# Shaping a nanobody against the heme-binding domain of nitrate reductase

An exposed leucine on a short helix, with acidic side chains nearby, marks a site on the cytochrome b5 heme-binding domain of Chlorella vulgaris nitrate reductase [NADH]. A nanobody against this site was altered by scripted swaps, each made on the best design so far. All structures and binding effects were computed, not measured, and may be mistaken.

Target sequence: AKSFTMAEVETHTTMESAWFVVDGKVYDATPFLKDHPGGADSILLVAGIDATDEFNAIHSLKAKKQLLEYYIGELA

Starting nanobody, numbered sequentially rather than by an antibody scheme: QLQLVESGGGLVQAGGSMRLSCAASGSISGYLMGWHRQAPGKQRELVAAIRNEYTLYDDSVKGRFTISRDNTKNTVYLQMNSLKVEDTAVYYCARGESVYGRKAYWGQGTQVTVSS

Structure prediction before any mutation:
């Protein structure tokens, strides 16, 4: 799998490119923002940072399965 | 070392309201701040989070709770309306170790008890 630094993740904080980290895994949620504009606040809340606590609070299996689609690599 | 001190908890009847405060000994600007709660016998769970203008709420509290902040006072608030018995818990405030990192600073907690 690809490996990313937190310094790189930190630069992805906008509607044009939004990444976050959950349990050491890096996700690029940019396509989600385009497809689900009503959910943008939740992604932008955590764009560029470790969102493990926020994501693990989500109880929906559908939302967790959707997250898997945006996996891009591991945090170094 | 950053300190977080919660206040405002207590006993309240179901249907009532309560506002919690979390005073930080340092800056909260740009940090992901959160309110978590832990009910007896349960794991601590996220209730609400705020960073800049963005907020997130657990589904069980949406429409009833509002997180806000005052960066000039280094204080985060949780306004709790339409309280239910199941909201009974110790409420903790948290801040990330850096503007990018996982939450690493936690308050000691304030008890909220909702009676029927």
């Amino acid at each position: 799998a690809k490996s990313f630094t937190m310094a790189e993740v930190e630069t992805h904080t906008t509607m044009e490119s939004a990444w976050f980290v959950v349990d050491g895994k890096v996700y690029d949620a940019t396509p989600f923002l385009k497809d689900h504009p009503g959910g943008a606040d939740s992604i932008l809340l955590v764009a560029g940072i470790d969102a493990t606590d926020e994501f693990n609070a989500i109880h929906s299996l559908k939302a967790k399965k959707q997250l898997l689609e945006y996996y891009i690599g591991e945090l170094a | 070392q950053l300190q977080l001190v919660e206040s405002g908890g207590g006993l309240v009847q179901a249907g009532g309201s309560m506002r919690l405060s979390c005073a930080a000994s340092g800056s909260i600007s740009g940090y992901l701040m959160g309110w978590h709660r832990q009910a007896p016998g349960k794991q601590r769970e996220l209730v609400a989070a705020i960073r800049n203008e963005y907020t997130l709420y657990d589904d069980s509290v949406k429409g009833r709770f509002t997180i806000s902040r005052d960066n000039t006072k280094n204080t985060v608030y949780l306004q709790m309306n339409s309280l239910k018995v199941e909201d009974t818990a110790v409420y903790y405030c948290a801040r990330g170790e850096s503007v990018y990192g996982r939450k690493a600073y936690w308050g000691q907690g304030t008890q909220v008890t909702v009676s029927s």

In the starting model, that leucine, Leu45, lay against the nanobody's Leu32 in CDR1 and Arg51, Tyr54 and Leu56 in CDR2. Framework Leu46 met the target's Glu54 and Ala57. In CDR3, Tyr100 and Arg102 lay by target Asp50, and Lys103 formed a salt bridge with target Glu54.

## 1. L56Y + A104G

The design carrying L56Y + A104G was predicted to bind better. In CDR2, Leu56 had touched target Leu45 and Glu54, whereas the larger tyrosine rested on Ile58, a suitable nonpolar partner for a ring. Position 104 in CDR3 made no lasting contact before or after.

Elsewhere, nanobody Leu46 gained a backbone hydrogen bond with target Ala57, Gln43 met target His59, and Ser98 met target Ile49. Tyr100 left target Glu10, and Arg102 left target Asp50. Neither swap could be credited alone, and both were carried forward.

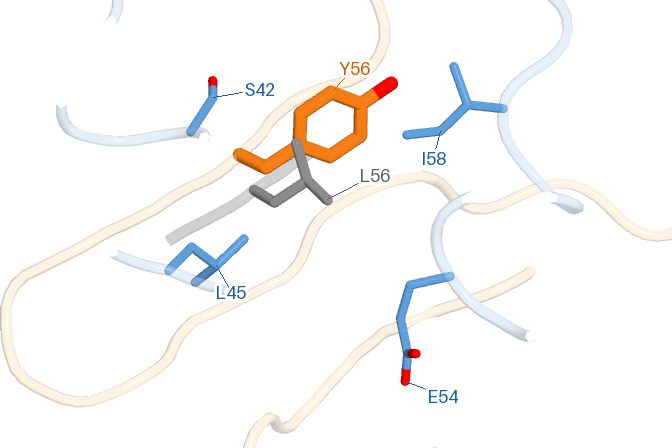
L56Y is shown with the old side chain in gray, the new in orange, and target Ser42, Leu45, Glu54 and Ile58 in blue. In every panel, a dashed line is a polar contact in that particular model; the text goes by what most predictions agree on, which may be fewer bonds.

## 2. K103L

K103L was predicted to be harmless, leaving binding about the same. In the best design so far, this CDR3 lysine no longer held its salt bridge, and leucine only grazed target Asp53 and Glu54, so there was probably little to lose. Nanobody Tyr56 and Tyr100 gained contacts while Gln43 and Leu46 lost some. The swap was not kept.

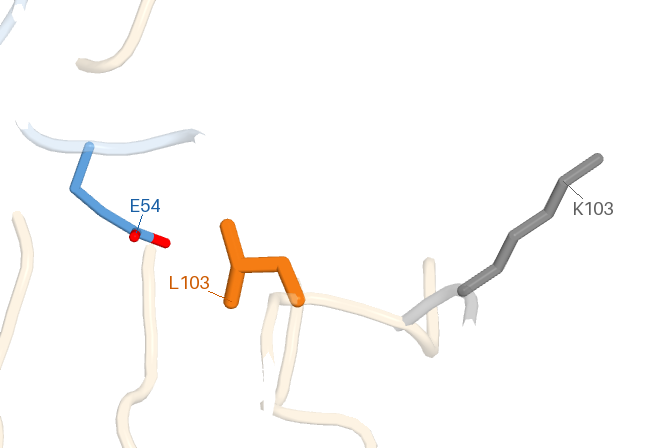
K103L is shown near target Glu54, with the old nanobody laid onto the new pose.

## 3. R51S + Y54W

Together, R51S + Y54W were expected to reduce affinity sharply. Arg51 had hydrogen-bonded to the backbone of target Leu45 and Ala47 while lying against Leu45 and Ile49. Tyr54 had covered target Asp41, Leu44 and Leu45. Serine lacks arginine's reach and tryptophan needs more room than tyrosine, but the design could not be placed reliably, and either CDR2 swap might have been responsible.

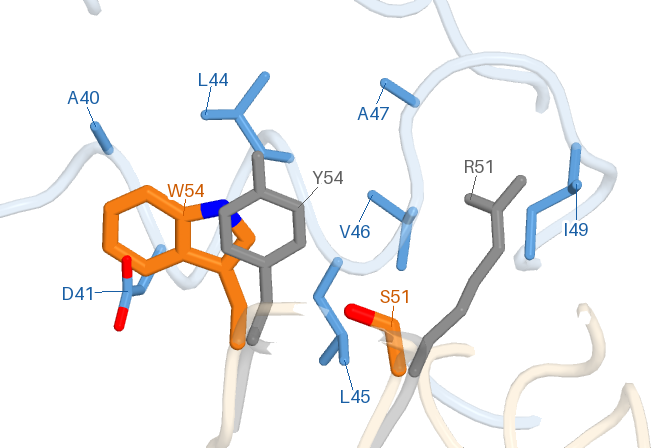
R51S + Y54W are overlaid on the earlier pose beside target Asp41, Leu44, Leu45, Ala47 and Ile49.

## 4. Y54L

With Y54L alone, the nanobody was predicted to bind much more weakly. Leucine kept a nonpolar side chain at the position facing target Leu44 and Leu45, yet no dependable complex emerged. Tyrosine's flat ring or its hydroxyl may have suited this helix in a way that a branched chain could not.

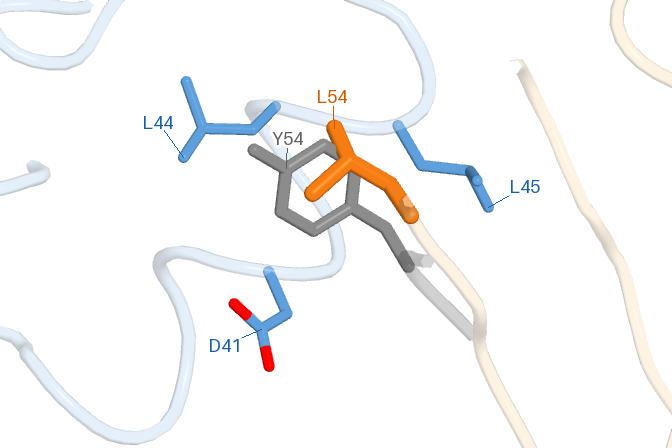
Y54L is shown with target Asp41, Leu44 and Leu45.

## 5. Y54M

Y54M was predicted to be very harmful. Methionine is flexible and can often adapt to surfaces like the target leucines beneath Tyr54, but the binding arrangement became uncertain. Hydrophobic character alone was apparently no substitute for tyrosine.

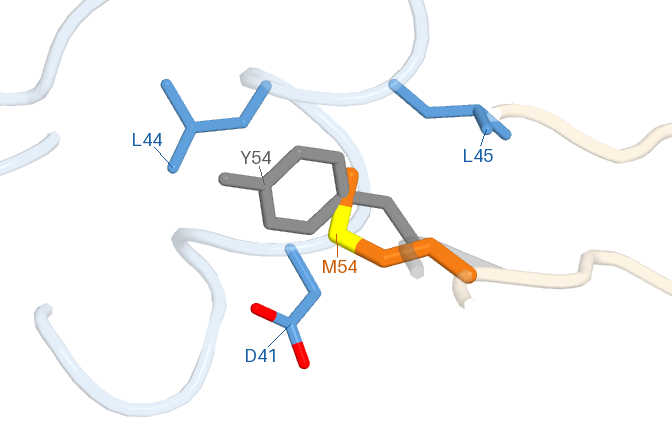
Target Asp41, Leu44 and Leu45 are drawn around Y54M.

## 6. Y54V + Y100R

The Y54V + Y100R design was predicted to bind far worse. In the best design so far, Tyr100 of CDR3 lay against target Asp23, Gly24, Asp50 and Leu75. Arginine might in principle pair with those aspartates, but there was no trustworthy structure to show it. Because valine also removed the ring at position 54, the arginine's own effect remained unknown.

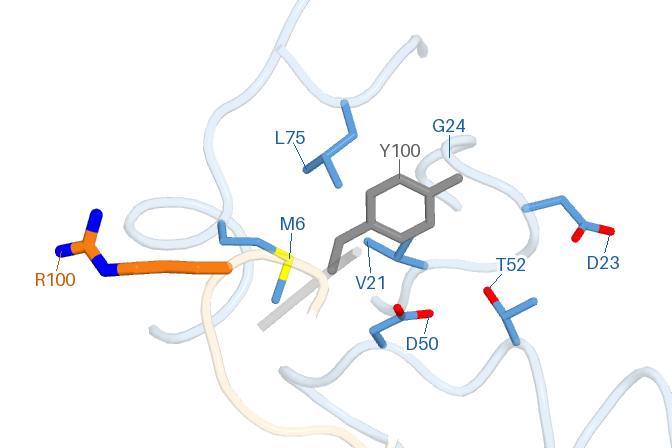
Y100R is overlaid on the earlier pose near target Asp23, Gly24, Asp50 and Leu75.

## 7. Y54N + G96I

Combining Y54N + G96I was expected to reduce affinity greatly. Asparagine offered the target's leucines a small polar amide in place of a ring. Gly96 in CDR3 had only brushed target Glu54, and isoleucine there could have crowded or stiffened the loop. The model gave no clear placement, and the effects could not be separated.

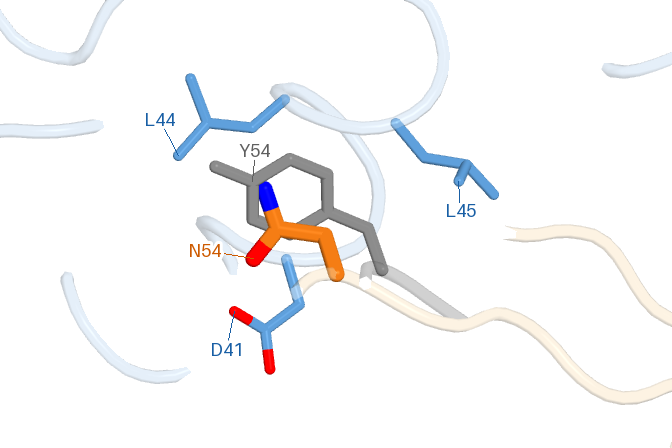
Y54N appears beside target Asp41, Leu44 and Leu45.

## 8. V99I

After V99I, the nanobody was predicted to bind more weakly. Val99 in CDR3 had made glancing contact with target Asp50, while isoleucine reached Glu10 and the nanobody shifted. Its Tyr56 gained a hydrogen bond to the backbone of target Ala57, and its Glu97 settled against target Asp50.

However, nanobody Leu46 lost its backbone bond to Ala57, and Gln43 and Ser98 parted from target His59 and Ile49. The new contacts seemingly did not repay these losses, and valine stayed.

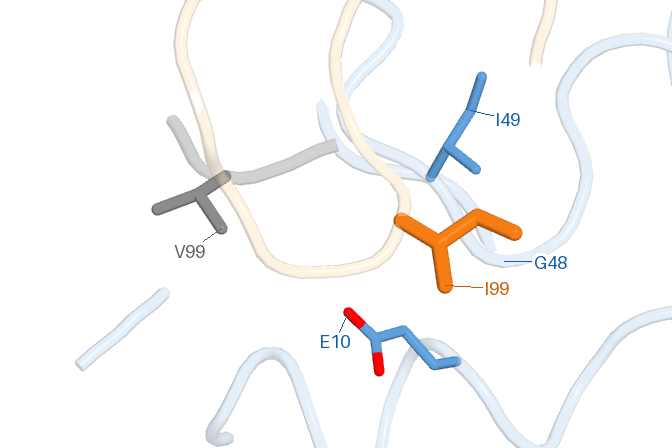
V99I is shown with target Glu10, Gly48 and Ile49, with the old nanobody laid onto the new pose.

## 9. Y54R

The nanobody with Y54R was predicted to bind much worse. Since Tyr54 touched target Asp41, a positive charge might seem a natural fit, but the same ring also covered Leu44 and Leu45. No reliable complex was found, suggesting that any attraction to the aspartate could not replace tyrosine's fit.

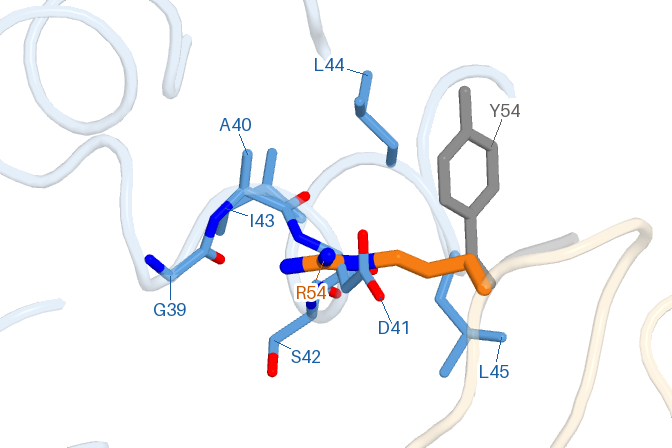
Y54R is overlaid on the earlier pose among target residues including Asp41, Leu44 and Leu45.

## 10. R51F

R51F was predicted to be strongly harmful. Phenylalanine could offer nonpolar surface to target Leu45 and Ile49, but it cannot donate the hydrogen bonds that Arg51 made to the target backbone. Their loss may explain why the design had no well-defined position on the target.

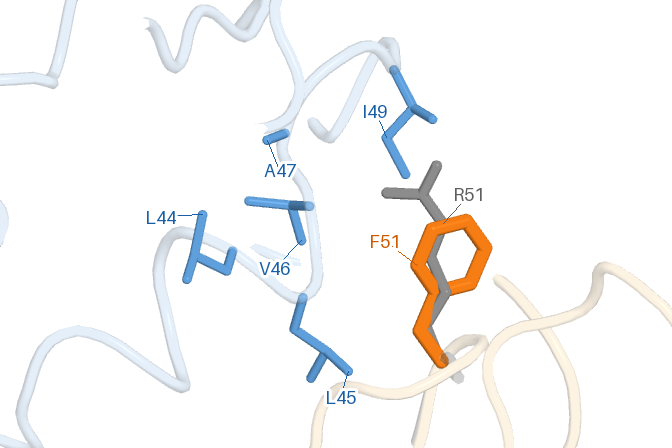
R51F is shown with target Leu45, Ala47, Ile49 and their neighbors.

## 11. Y54S + Y56L

With Y54S + Y56L, the design was predicted to bind far more weakly. The swaps removed the CDR2 ring lying on target Asp41, Leu44 and Leu45 and the one lying on Ile58, returning position 56 to its starting leucine. The resulting complex was too uncertain to reveal new contacts, and this design alone could not apportion the loss.

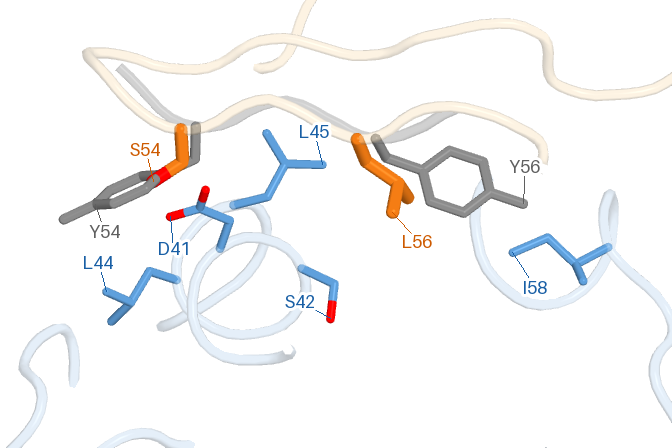
Y54S + Y56L appear with target Asp41, Ser42, Leu44, Leu45 and Ile58.

## 12. Y54F + Y100F

The pair Y54F + Y100F was expected to reduce affinity severely. Each swap kept the ring and removed only a hydroxyl, yet no convincing binding mode remained. Tyr54 had lain by target Asp41, and Tyr100 by Asp23 and Asp50, so a polar tip may have suited either setting. Neither hydroxyl had shown a hydrogen bond to the target, however, and the contacts did not explain so large a loss.

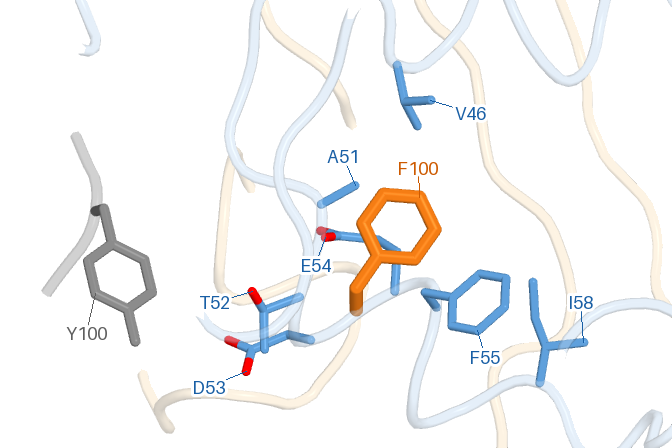
Y100F is overlaid on the earlier pose, with target Thr52, Asp53, Glu54 and Phe55 among the residues drawn.

## 13. Y54S

On its own, Y54S was predicted to be harmful. Serine still touched target Asp41, Leu44 and Leu45, presumably covering less of them than tyrosine, which was retained. The contacts did not explain why serine cost less than leucine, methionine or arginine. The heavier loss in design 11, which differed only by Y56L, supported a contribution from Tyr56.

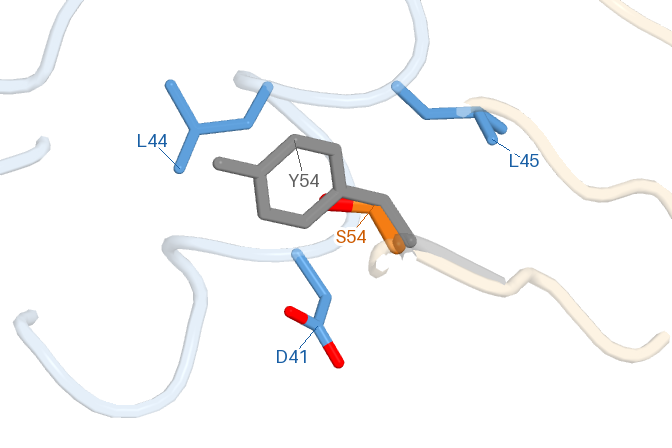
Y54S is shown against target Asp41, Leu44 and Leu45.

## 14. R51L

R51L gave a design that was predicted to bind far worse. Leucine resembles arginine's nonpolar stem but lacks the tip that bonded to the backbone of target Leu45 and Ala47. As with phenylalanine, the nanobody could not be placed with confidence, strengthening the inference that those bonds mattered.

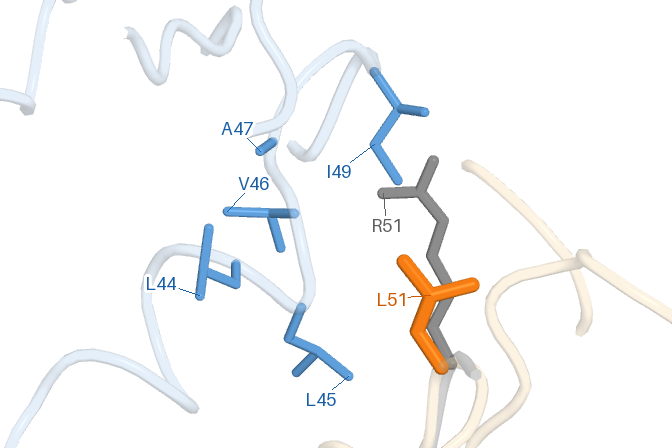
R51L is overlaid on the earlier pose near target Leu45, Ala47 and Ile49.

## 15. Y56P

Y56P was expected to reduce affinity by a wide margin. Proline removed the ring that rested on target Ile58, and the model settled on no reliable arrangement. Proline also restricts the backbone and lacks an amide hydrogen, so it may have distorted this end of CDR2.

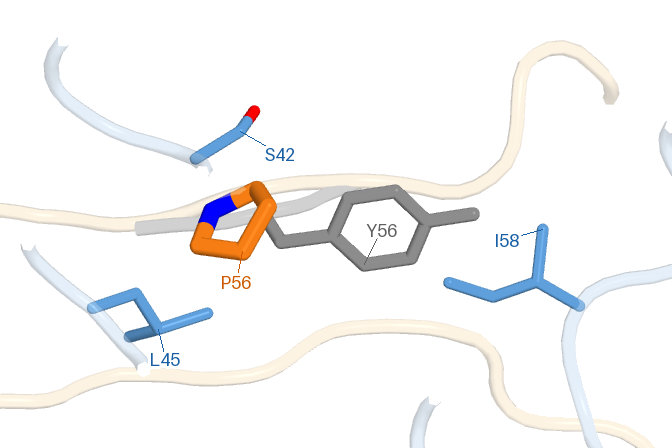
Y56P is overlaid on the earlier pose beside target Ser42, Leu45 and Ile58.

## 16. Y56T

The Y56T design was predicted to bind much more weakly. Threonine is easier on a backbone than proline, yet this complex was also poorly defined. The simplest reading was that position 56 benefited from a side chain large enough to reach target Ile58, as tyrosine did.

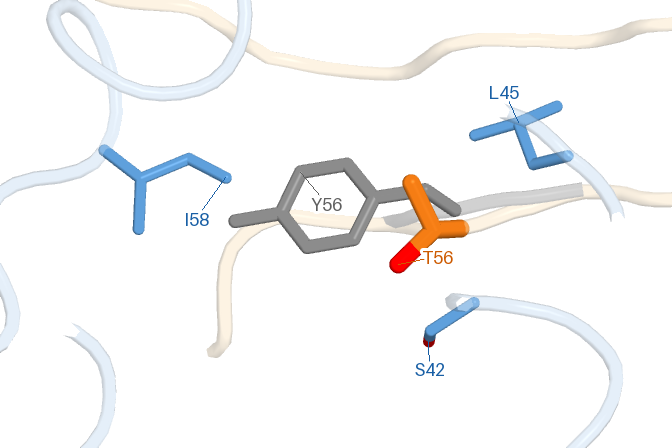
Target Ser42, Leu45 and Ile58 are drawn with Y56T laid onto the earlier pose.

## 17. E97R

E97R was expected to enhance affinity greatly. Glu97 in CDR3 had hardly touched target Asp50, and it held a negative charge beside an acidic patch. Arginine lay against Asp50 and formed a salt bridge with target Asp53, probably turning repulsion into attraction. Nanobody Tyr100 lost its contact with target Asp23. The swap was carried forward into the new best design so far.

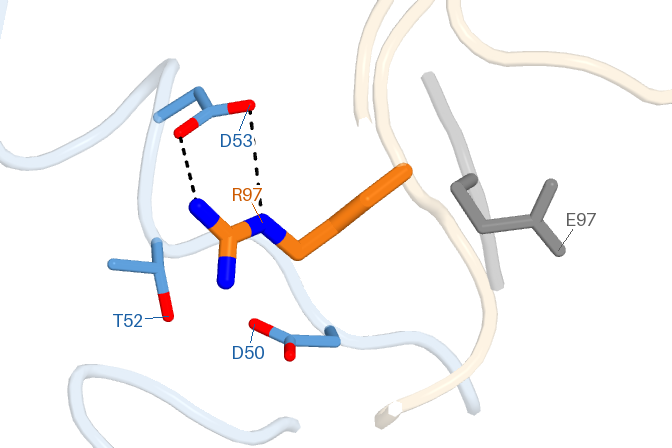
E97R is shown with target Asp50, Thr52 and Asp53.

## 18. I50F + R97H

I50F + R97H was predicted to be highly harmful. Histidine is shorter than arginine and mostly uncharged at neutral pH, so it was unlikely to preserve the salt bridge with target Asp53. Ile50 in CDR2 had only skimmed target Leu45, and phenylalanine might have crowded its neighbors. No dependable structure resulted, neither swap could be singled out, and both were dropped.

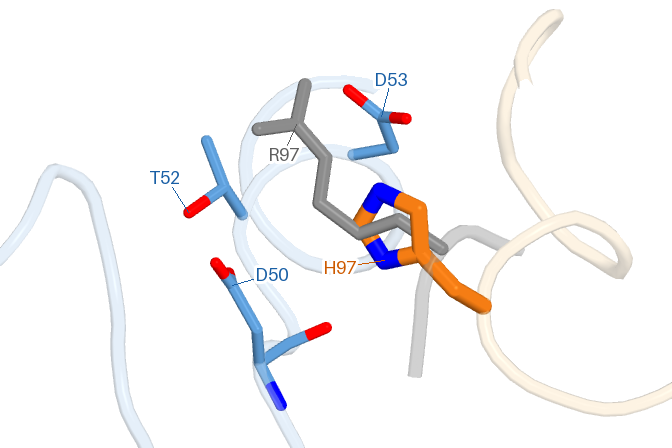
R97H appears beside target Asp50, Thr52 and Asp53.

## The final design

The best design overall was design 17, carrying L56Y + E97R + A104G. It was predicted to bind far more tightly than the starting nanobody, with a confidently modelled interface.

Final sequence: QLQLVESGGGLVQAGGSMRLSCAASGSISGYLMGWHRQAPGKQRELVAAIRNEYTYYDDSVKGRFTISRDNTKNTVYLQMNSLKVEDTAVYYCARGRSVYGRKGYWGQGTQVTVSS

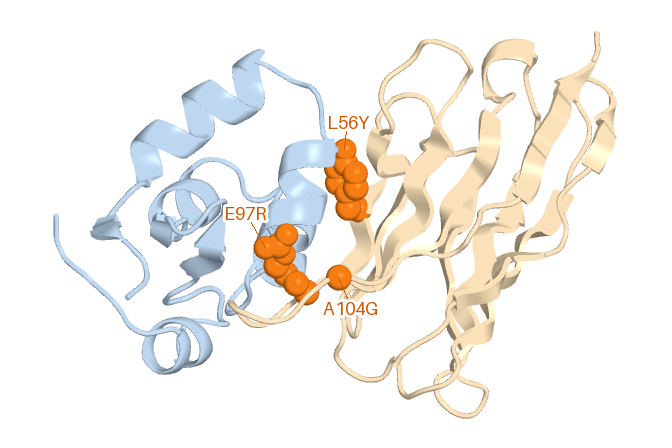
The whole final complex is shown with the target in pale blue, the nanobody in pale orange, and side chains that differ from the start as orange spheres.

## What this target wants from a binder

Around target Leu45, the predictions favored a nanobody with arginine at 51 to bond to the target backbone and tyrosine at 54 to cover the helix. They also favored tyrosine at 56 to reach target Ile58, and a long, positive side chain, arginine, at 97 to meet target Asp50 and Asp53. Nanobody Leu32, Ser98 and Tyr100 and framework Gln43, Arg44 and Leu46 completed the modelled interface, though none was tested alone.

The predictions argued against purely nonpolar replacements for Arg51, every tested substitute for Tyr54, small side chains at 56, an acid at 97 and the bulkier isoleucine at 99. Overall, they favored covering the target's exposed nonpolar residues while also supplying partners for its backbone and its acidic patch.